User: Here are the two sequences, each numbered sequentially from its first residue, with no antibody numbering scheme.
Target, YopX protein domain-containing protein: MRDILFKAKRLSDGAWVEGYLYRLHDSLNPFIMLRNRHGEAYEVDPSTVCEYTGLTNRNRKKIFEGDIIRWTNWKGEQKEAPVCYDPEWNRFCVWLNGAESMGANKHLSTSGIEIISNIHDGEGGQ
Starting binder, a nanobody: QVQLQESGGGLVQAGGSLRLSCAGSGRTFLGYYAAWFRQAPGKEREFVSSITRDGKGTVYRDSVKGRFTIARDNAANAVYLQMNSLKPEDTAVYYCAALEGRRSRPYWGQGTQVTVSS

In silico complex, binder last:
Amino acid sequence: MRDILFKAKRLSDGAWVEGYLYRLHDSLNPFIMLRNRHGEAYEVDPSTVCEYTGLTNRNRKKIFEGDIIRWTNWKGEQKEAPVCYDPEWNRFCVWLNGAESMGANKHLSTSGIEIISNIHDGEGGQ
Amino acid sequence: QVQLQESGGGLVQAGGSLRLSCAGSGRTFLGYYAAWFRQAPGKEREFVSSITRDGKGTVYRDSVKGRFTIARDNAANAVYLQMNSLKPEDTAVYYCAALEGRRSRPYWGQGTQVTVSS
């Protein structure tokens, strides 16, 4: 069972923060509480909330929903695609011509995945 | 639910430009993330560019940065891809996609052919 973790852009400066997602009773926006010993928490942009897939690359970078990843397939071809969730199969996948499971398919080696950006990033939104 | 229709493809010489359009129907996709993908013959579909719901954030694959520009027009319920300095390797069927929110499957258009001759 994977940790239930999220990342989102904090409203104060647009920086990504990662941790536990929650809402306060009277708050318009959700918060992310960091996984540190002090439980620091930040108000975040709800439109940028991305769920942890449970997969980590060899550089200890967690792969999240909406991340644009680069990998090399078994034929040696370099691929890029955003991570999405397939509700029909209840699994994270990449946006390709069909769903390719990130967790069950040995041809998509998580150790070789590079995270190059996220769909919520961009020149206007960085 | 939302239906997507691409247009604006065609044959163009290398160095030329094309503007692709993606029109939504059935209901507005104003609140959706939108993206362009492409698929060359015999290859898997690949990400090209995406735009945030409000149009202020954009992401591009490295090979098209500086040449392609994604934009949206919420009043027209449309998303565009301006493609400049086209190269033969840009030849593909281009697909519009939209994502309603977390844990949703993308909606796909039918595709429009772009052919860049040398």
Where does the binder sit on the target?

Reply: It sits across a surface with distinct patches. Target residues Ile68, Pro82 and Trp95 offer greasy contact, while Glu51, Glu65 and Glu88 bring negative charge. A loop running from Ile119 to Glu123 lies near the binder's CDR1 and CDR2. In the starting design, binder Tyr33 packs on Ile119 and His120, Phe47 packs on Ile68 and Pro82, and CDR3 arginines 102, 103 and 105 form salt bridges with acidic target residues. Everything here, poses and rankings alike, is computed; no assay has tested any of it.

User: Start with CDR1. What does Phe29Ser do?

Reply: Phe29 makes no steady contact with the target. The edit is predicted to boost binding strongly, so Ser29 enters the template. Ser29 touches nothing on the target either, but the pose shifts. Binder Thr58 gains a backbone-to-backbone H-bond with Asp121, and the Arg102 side chain gains one to the backbone of Val49, while Arg103 loses H-bonds to Glu65 and Tyr85. These mixed changes don't clearly explain so large a gain.

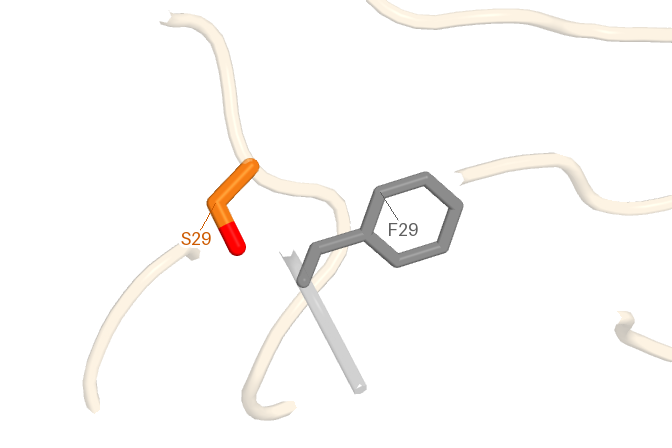
Close-up of Phe29Ser, with the old side chain in gray and the new one in orange; no target residue (blue) is close enough to be drawn. These views use one predicted model apiece and draw its polar contacts as dashes; the discussion ignores those that don't recur across predictions.

User: Now CDR3. Suppose Arg102 becomes an aromatic residue: Arg102Phe?

Reply: Arg102 forms a salt bridge with target Glu65, packs on Val49 and Glu65, and H-bonds to the backbone of Val49. The edit is predicted to diminish binding, and the template keeps Arg102. Phe102 only grazes Glu65. Nearby, Tyr33, Ala35 and Ala97 gain packing on Trp95, but that doesn't rescue the design. The likely reason is the lost positive charge beside an acidic residue.

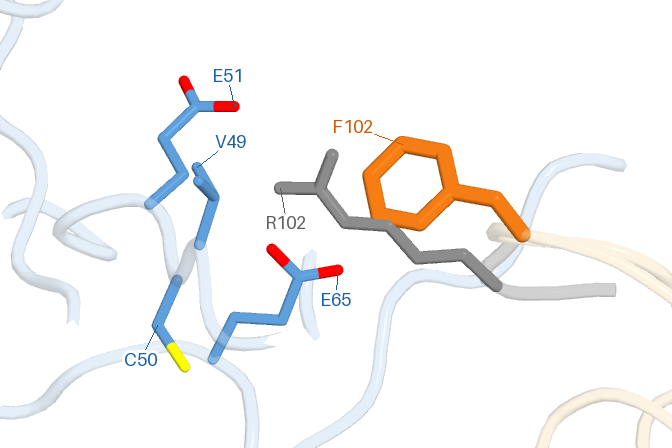
Close-up of Arg102Phe with target residues Val49, Cys50, Glu51 and Glu65.

User: Would a polar side chain suit that spot, as in Arg102Asn?

Reply: The residue being replaced is the same arginine, with the same salt bridge and H-bond. This design ranks far lower than the template, which stays unchanged. Asn102 makes only slight contact with Val49 and Glu65. Polarity without charge apparently can't stand in for arginine here, though the contacts don't show why Asn fares worse than Phe.

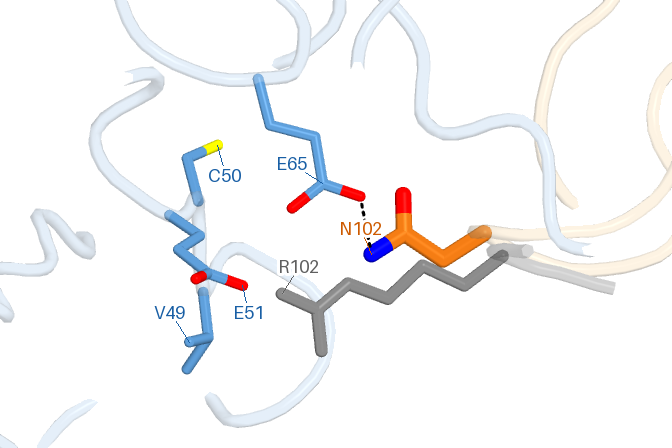
Close-up of Arg102Asn with target residues Val49, Cys50, Glu51 and Glu65.

User: Back in CDR1, what about Tyr33Leu?

Reply: In the current template, Tyr33 packs on target Pro82 and Ile119. The edit outperforms the template in silico and is carried forward. Leu33 packs on Trp95 and Ile119, and binder residues Ala35, Ala97 and Leu99 also gain packing on Trp95. Some contacts go, including Arg45 on Leu96 and Arg105 on Pro87. A plausible reading is that a compact greasy side chain suits this hydrophobic patch better than the bulkier tyrosine.

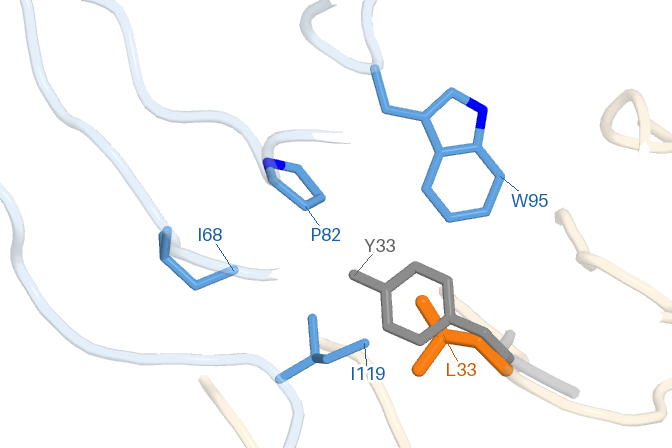
Close-up of Tyr33Leu with target residues Ile68, Pro82, Trp95 and Ile119.

User: CDR2 has a glycine facing the target loop. What happens with Gly57Asn?

Reply: Gly57 lies close to Ile119, His120, Asp121 and Gly122 but makes only light contact. With Asn there, the design is predicted to bind worse, so Gly57 stays. Asn57 does gain an H-bond to the backbone of His120 and packs on His120 and Asp121. However, neighbouring Thr58 loses its backbone-to-backbone H-bond with Asp121. Perhaps the added bulk disturbs a close fit, which would offset the new bond.

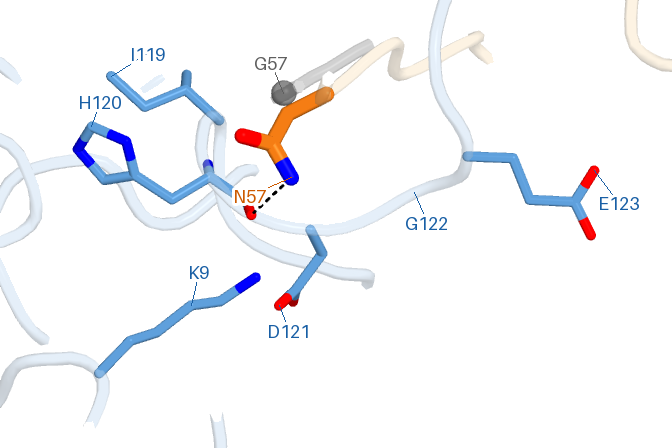
Close-up of Gly57Asn with target residues Lys9, Ile119, His120, Asp121, Gly122 and Glu123.

User: Position 33 now holds leucine. How does Leu33His compare?

Reply: Leu33 packs on Trp95 and Ile119. The histidine version is far inferior by the score, and the template keeps Leu33. His33 still packs on Ile119 but loses Trp95, and nearby Tyr32, Thr52 and Thr58 each lose a contact with the 119 to 123 loop. Histidine is more polar than leucine, which probably makes it a poor match for this greasy patch.

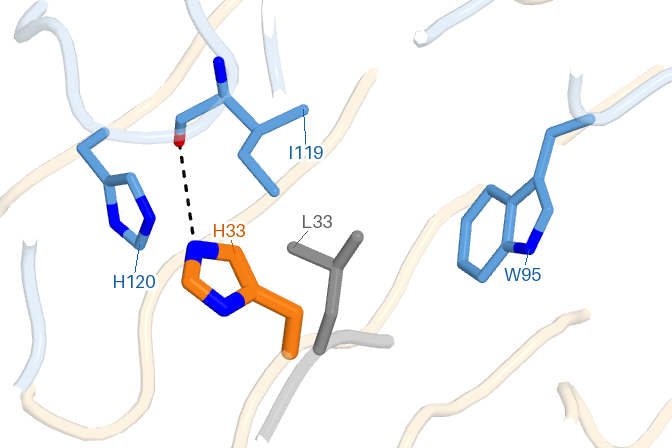
Close-up of Leu33His with target residues Trp95, Ile119 and His120.

User: In CDR2, what does removing a negative charge do, with Asp54Ser?

Reply: Asp54 makes only slight contact with target Ser47. The serine version ranks higher, and Ser54 joins the template. Ser54 H-bonds to target Glu123, as does Thr52, and Lys56 now packs on the same glutamate. Thr58 gives up its H-bond to the backbone of Glu123. Aspartate and glutamate are both negative, so a small neutral polar residue is likely easier to place beside Glu123.

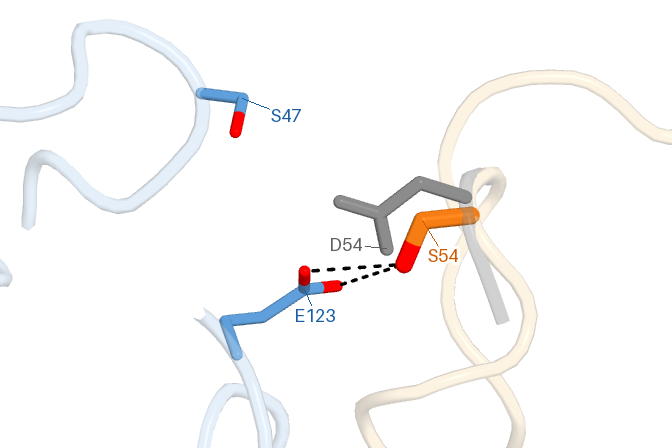
Close-up of Asp54Ser with target residues Ser47 and Glu123.

User: How much rests on the next CDR3 arginine? Try Arg103Gly.

Reply: Arg103 forms salt bridges with Glu51 and Glu65 and packs on Tyr85. Without that side chain, the design underperforms the template in silico, so Arg103 remains. Gly103 only skims Tyr85 and Pro87. The simplest inference is that two acidic target residues lose their positively charged partner.

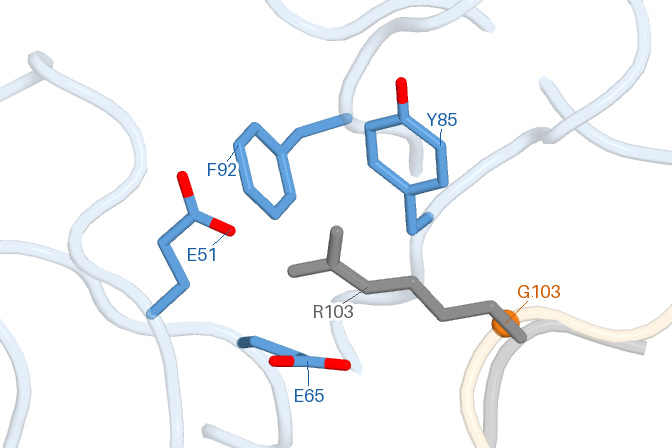
Close-up of Arg103Gly with target residues Glu51, Glu65, Tyr85 and Phe92.

User: What about a slightly larger greasy residue in Val59Ile?

Reply: Val59, at the end of CDR2, packs on Ile68 and Ile119. The edit makes essentially no difference to the predicted ranking, and the template keeps Val59. Ile59 holds both contacts and adds Asn118. The two side chains are so alike in character that either seems to serve.

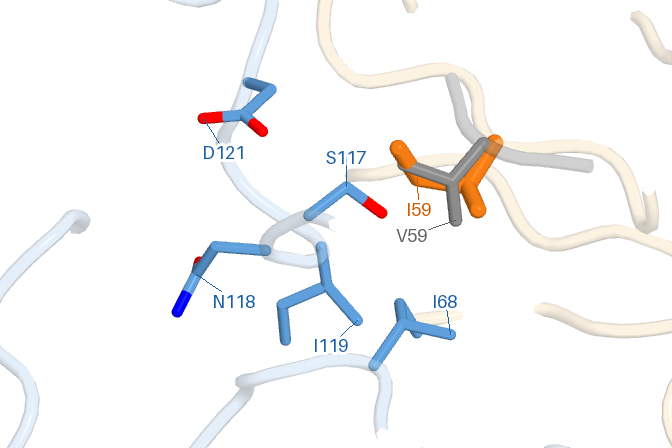
Close-up of Val59Ile with target residues Ile68, Ser117, Asn118, Ile119 and Asp121.

User: If Ser54 is polar, could a longer polar residue reach further? Consider Ser54Gln.

Reply: Ser54 H-bonds to Glu123. Gln54 is predicted to bind worse, and serine is retained. The glutamine finds no steady contact with the target, and both Thr52 and Lys56 lose their contacts with Glu123. Being polar is evidently not enough here; the longer side chain may simply fit less well.

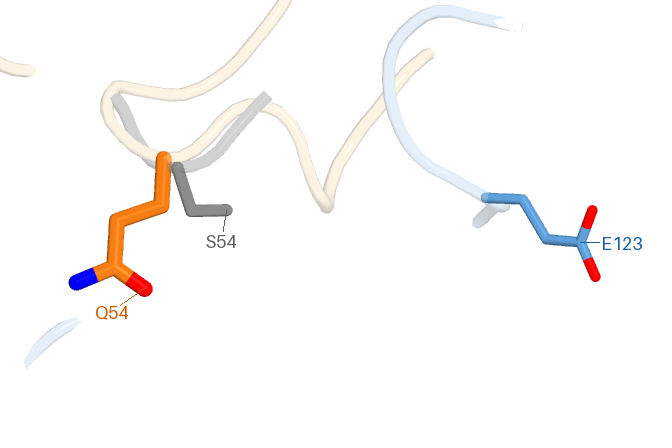
Close-up of Ser54Gln with target residue Glu123.

User: And a compact residue without polarity, Ser54Val?

Reply: The bond at stake is again the one from Ser54 to Glu123. This edit is predicted to diminish binding severely, leaving the template as it was. Val54 has no steady target contact, and the Thr52 and Lys56 contacts with Glu123 vanish too. Valine's side chain can't H-bond, which probably leaves Glu123 poorly served.

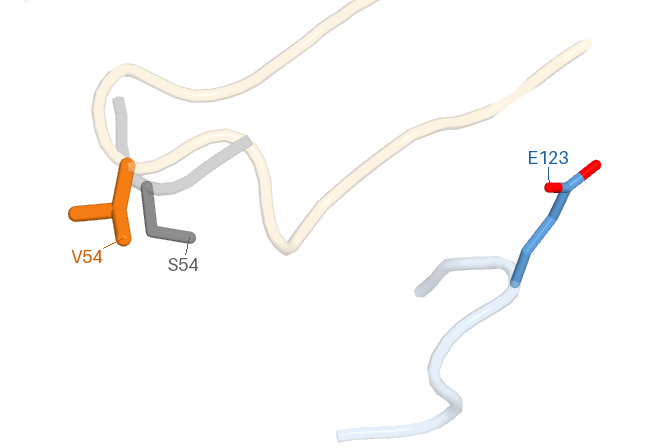
Close-up of Ser54Val with target residue Glu123.

User: Glu123 is acidic, so what does a positive charge nearby do, as in Thr52Arg?

Reply: Thr52 packs on His120 and H-bonds to Glu123. The arginine design ranks far lower, and Thr52 stays. Arg52 packs on and H-bonds to His120 but doesn't pair with Glu123, which also loses its contacts with Ser54 and Lys56. Arginine's size may upset this small cluster, despite its favourable charge.

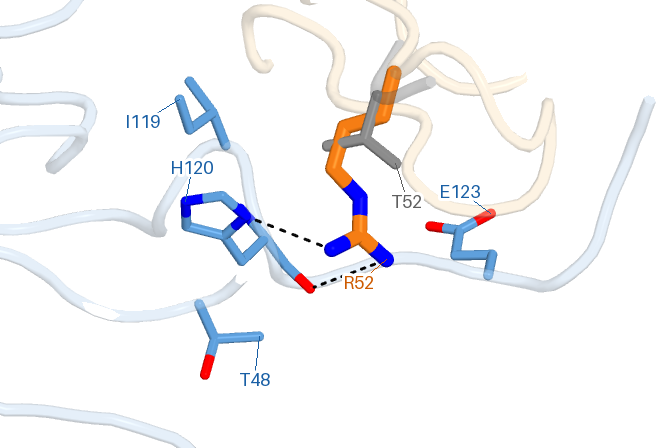
Close-up of Thr52Arg with target residues Thr48, Ile119, His120 and Glu123.

User: Does the hydroxyl on Tyr32 matter? Take Tyr32Phe.

Reply: Tyr32, in CDR1, packs on Ile119 and His120 and H-bonds to His120. By prediction the edit is neutral, and the template keeps tyrosine. Phe32 preserves the packing and loses only the H-bond, so that bond appears to add little.

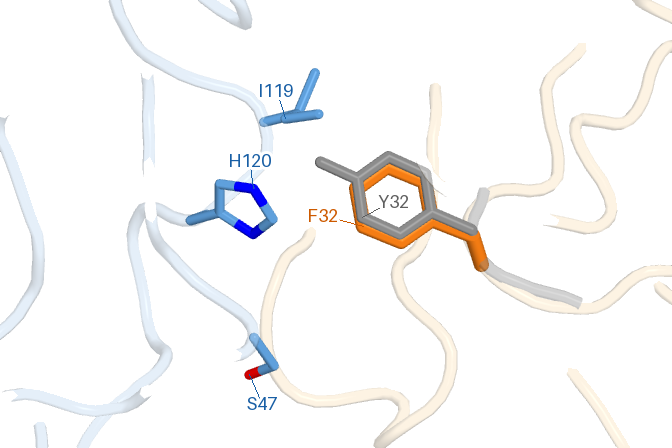
Close-up of Tyr32Phe with target residues Ser47, Ile119 and His120.

User: The template has changed since Gly57Asn was first tried, with Ser54 now in place. Does Gly57Asn fare differently?

Reply: Gly57 still makes only light contact, now with Ile119, His120, Asp121 and Glu123. Again the edit is predicted to bind worse than the template, and glycine is kept. Asn57 H-bonds to the backbone of His120 and Asp121, yet Thr52, Ser54 and Lys56 all lose their contacts with Glu123. The new bonds seem to come at the expense of that cluster.

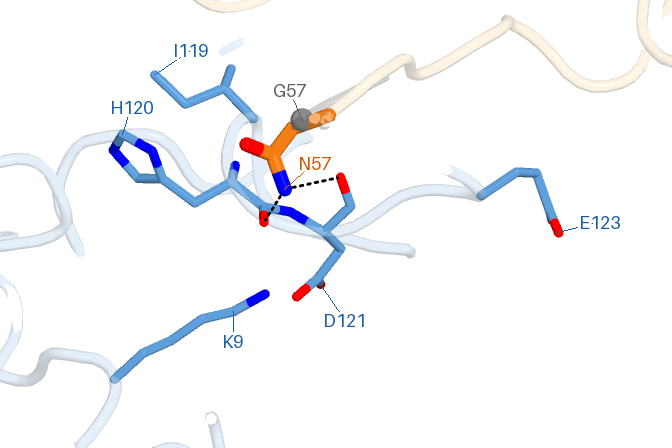
Close-up of Gly57Asn in the Ser54 template, with target residues Lys9, Ile119, His120, Asp121 and Glu123.

User: What about stiffening CDR3 with Ser104Pro?

Reply: Ser104 comes only marginally near target Pro87. The proline design is inferior by the score, so Ser104 stays. Pro104 has no steady contact, and no other contact changes. The contacts therefore don't explain the drop; proline's restricted backbone is one possibility.

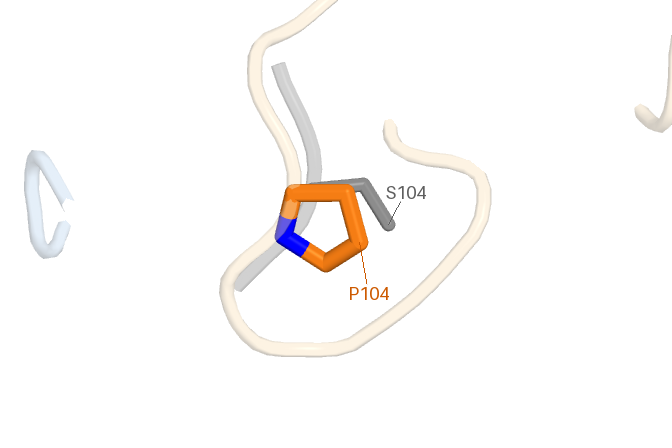
Close-up of Ser104Pro; no target residue is close enough to be drawn.

User: Can a greasy residue without a ring replace Tyr32, as in Tyr32Leu?

Reply: Tyr32 packs on Ile119 and His120, with an H-bond to His120. Here the edit is predicted to weaken binding greatly, and the template keeps Tyr32. Leu32 makes only glancing contact with Ser47 and His120, and Thr52 loses its packing on His120. Since phenylalanine is tolerated at this position, the missing aromatic ring is the likelier cause than the missing hydroxyl.

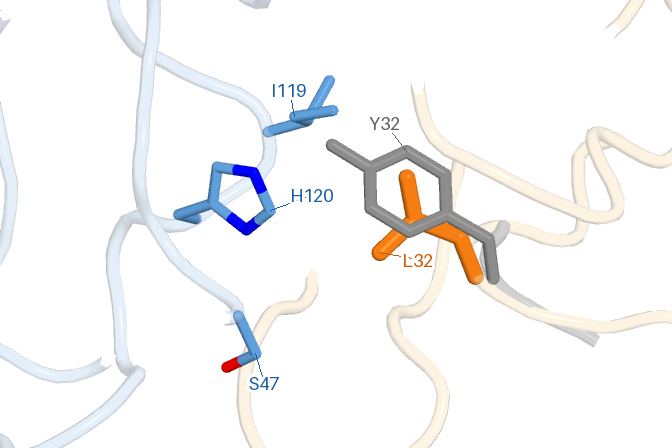
Close-up of Tyr32Leu with target residues Ser47, Ile119 and His120.

User: And near the end of CDR3, Pro106Asn?

Reply: Pro106 packs on Trp95. Swapping it leaves the predicted ranking about level, and the template retains proline. Asn106 also packs on Trp95, which may be why the change costs so little.

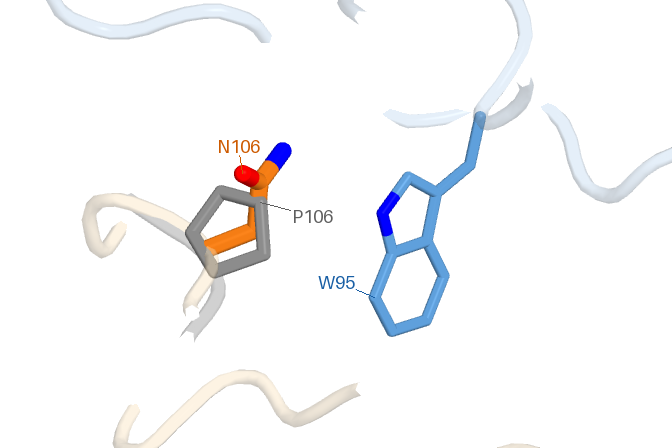
Close-up of Pro106Asn with target residue Trp95.

User: Which design leads after all these comparisons?

Reply: The best design carries Phe29Ser, Tyr33Leu and Asp54Ser, and is predicted to bind far better than the starting nanobody.
Final sequence: QVQLQESGGGLVQAGGSLRLSCAGSGRTSLGYLAAWFRQAPGKEREFVSSITRSGKGTVYRDSVKGRFTIARDNAANAVYLQMNSLKPEDTAVYYCAALEGRRSRPYWGQGTQVTVSS

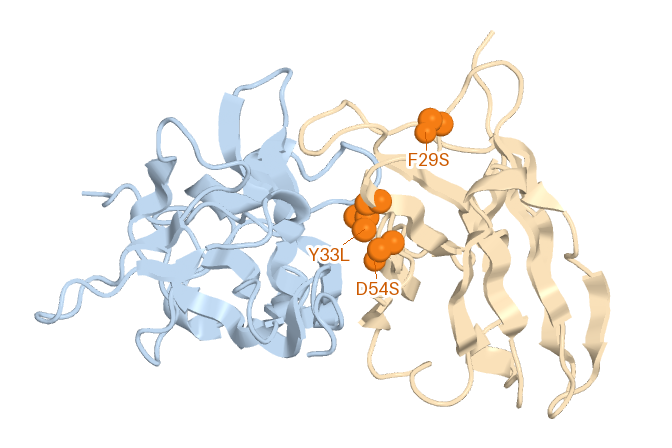
The whole final complex, with the target in pale blue, the binder in pale orange, and the side chains that differ from the start as orange spheres.

User: So what does this target want from a binder?

Reply: The predictions favor matching each patch with its own chemistry. Beside Trp95 and Ile119, binder position 33 does best with leucine; tyrosine ranks lower and histidine much lower. Position 32 needs an aromatic ring over Ile119 and His120, with or without the hydroxyl. Position 59 accepts valine or isoleucine against Ile68 and Ile119.

Near Glu123, small and polar is the safer choice. Serine at 54 outranks aspartate, glutamine and valine, and threonine at 52 far outranks arginine. Glycine at 57 is favored over asparagine in both templates, even though asparagine gains H-bonds, so a new bond is no guarantee of a better design.

Facing Glu51 and Glu65, keep arginines at 102 and 103: neither Phe nor Asn replaces the first, and Gly doesn't replace the second. Arg105 with Glu88, Glu44 with Lys79, and Asp62 with Arg70 also form salt bridges in the final model, but no edit tests them. Position 106 tolerates proline or asparagine against Trp95.

Two preferences remain without a contact-based explanation: serine over phenylalanine at 29, and serine over proline at 104. They are a reminder that residues barely involved in the interface can still shift a prediction. Above all, avoid removing positive charge near the glutamates, putting a polar histidine in the greasy patch, or crowding the small residues around Glu123.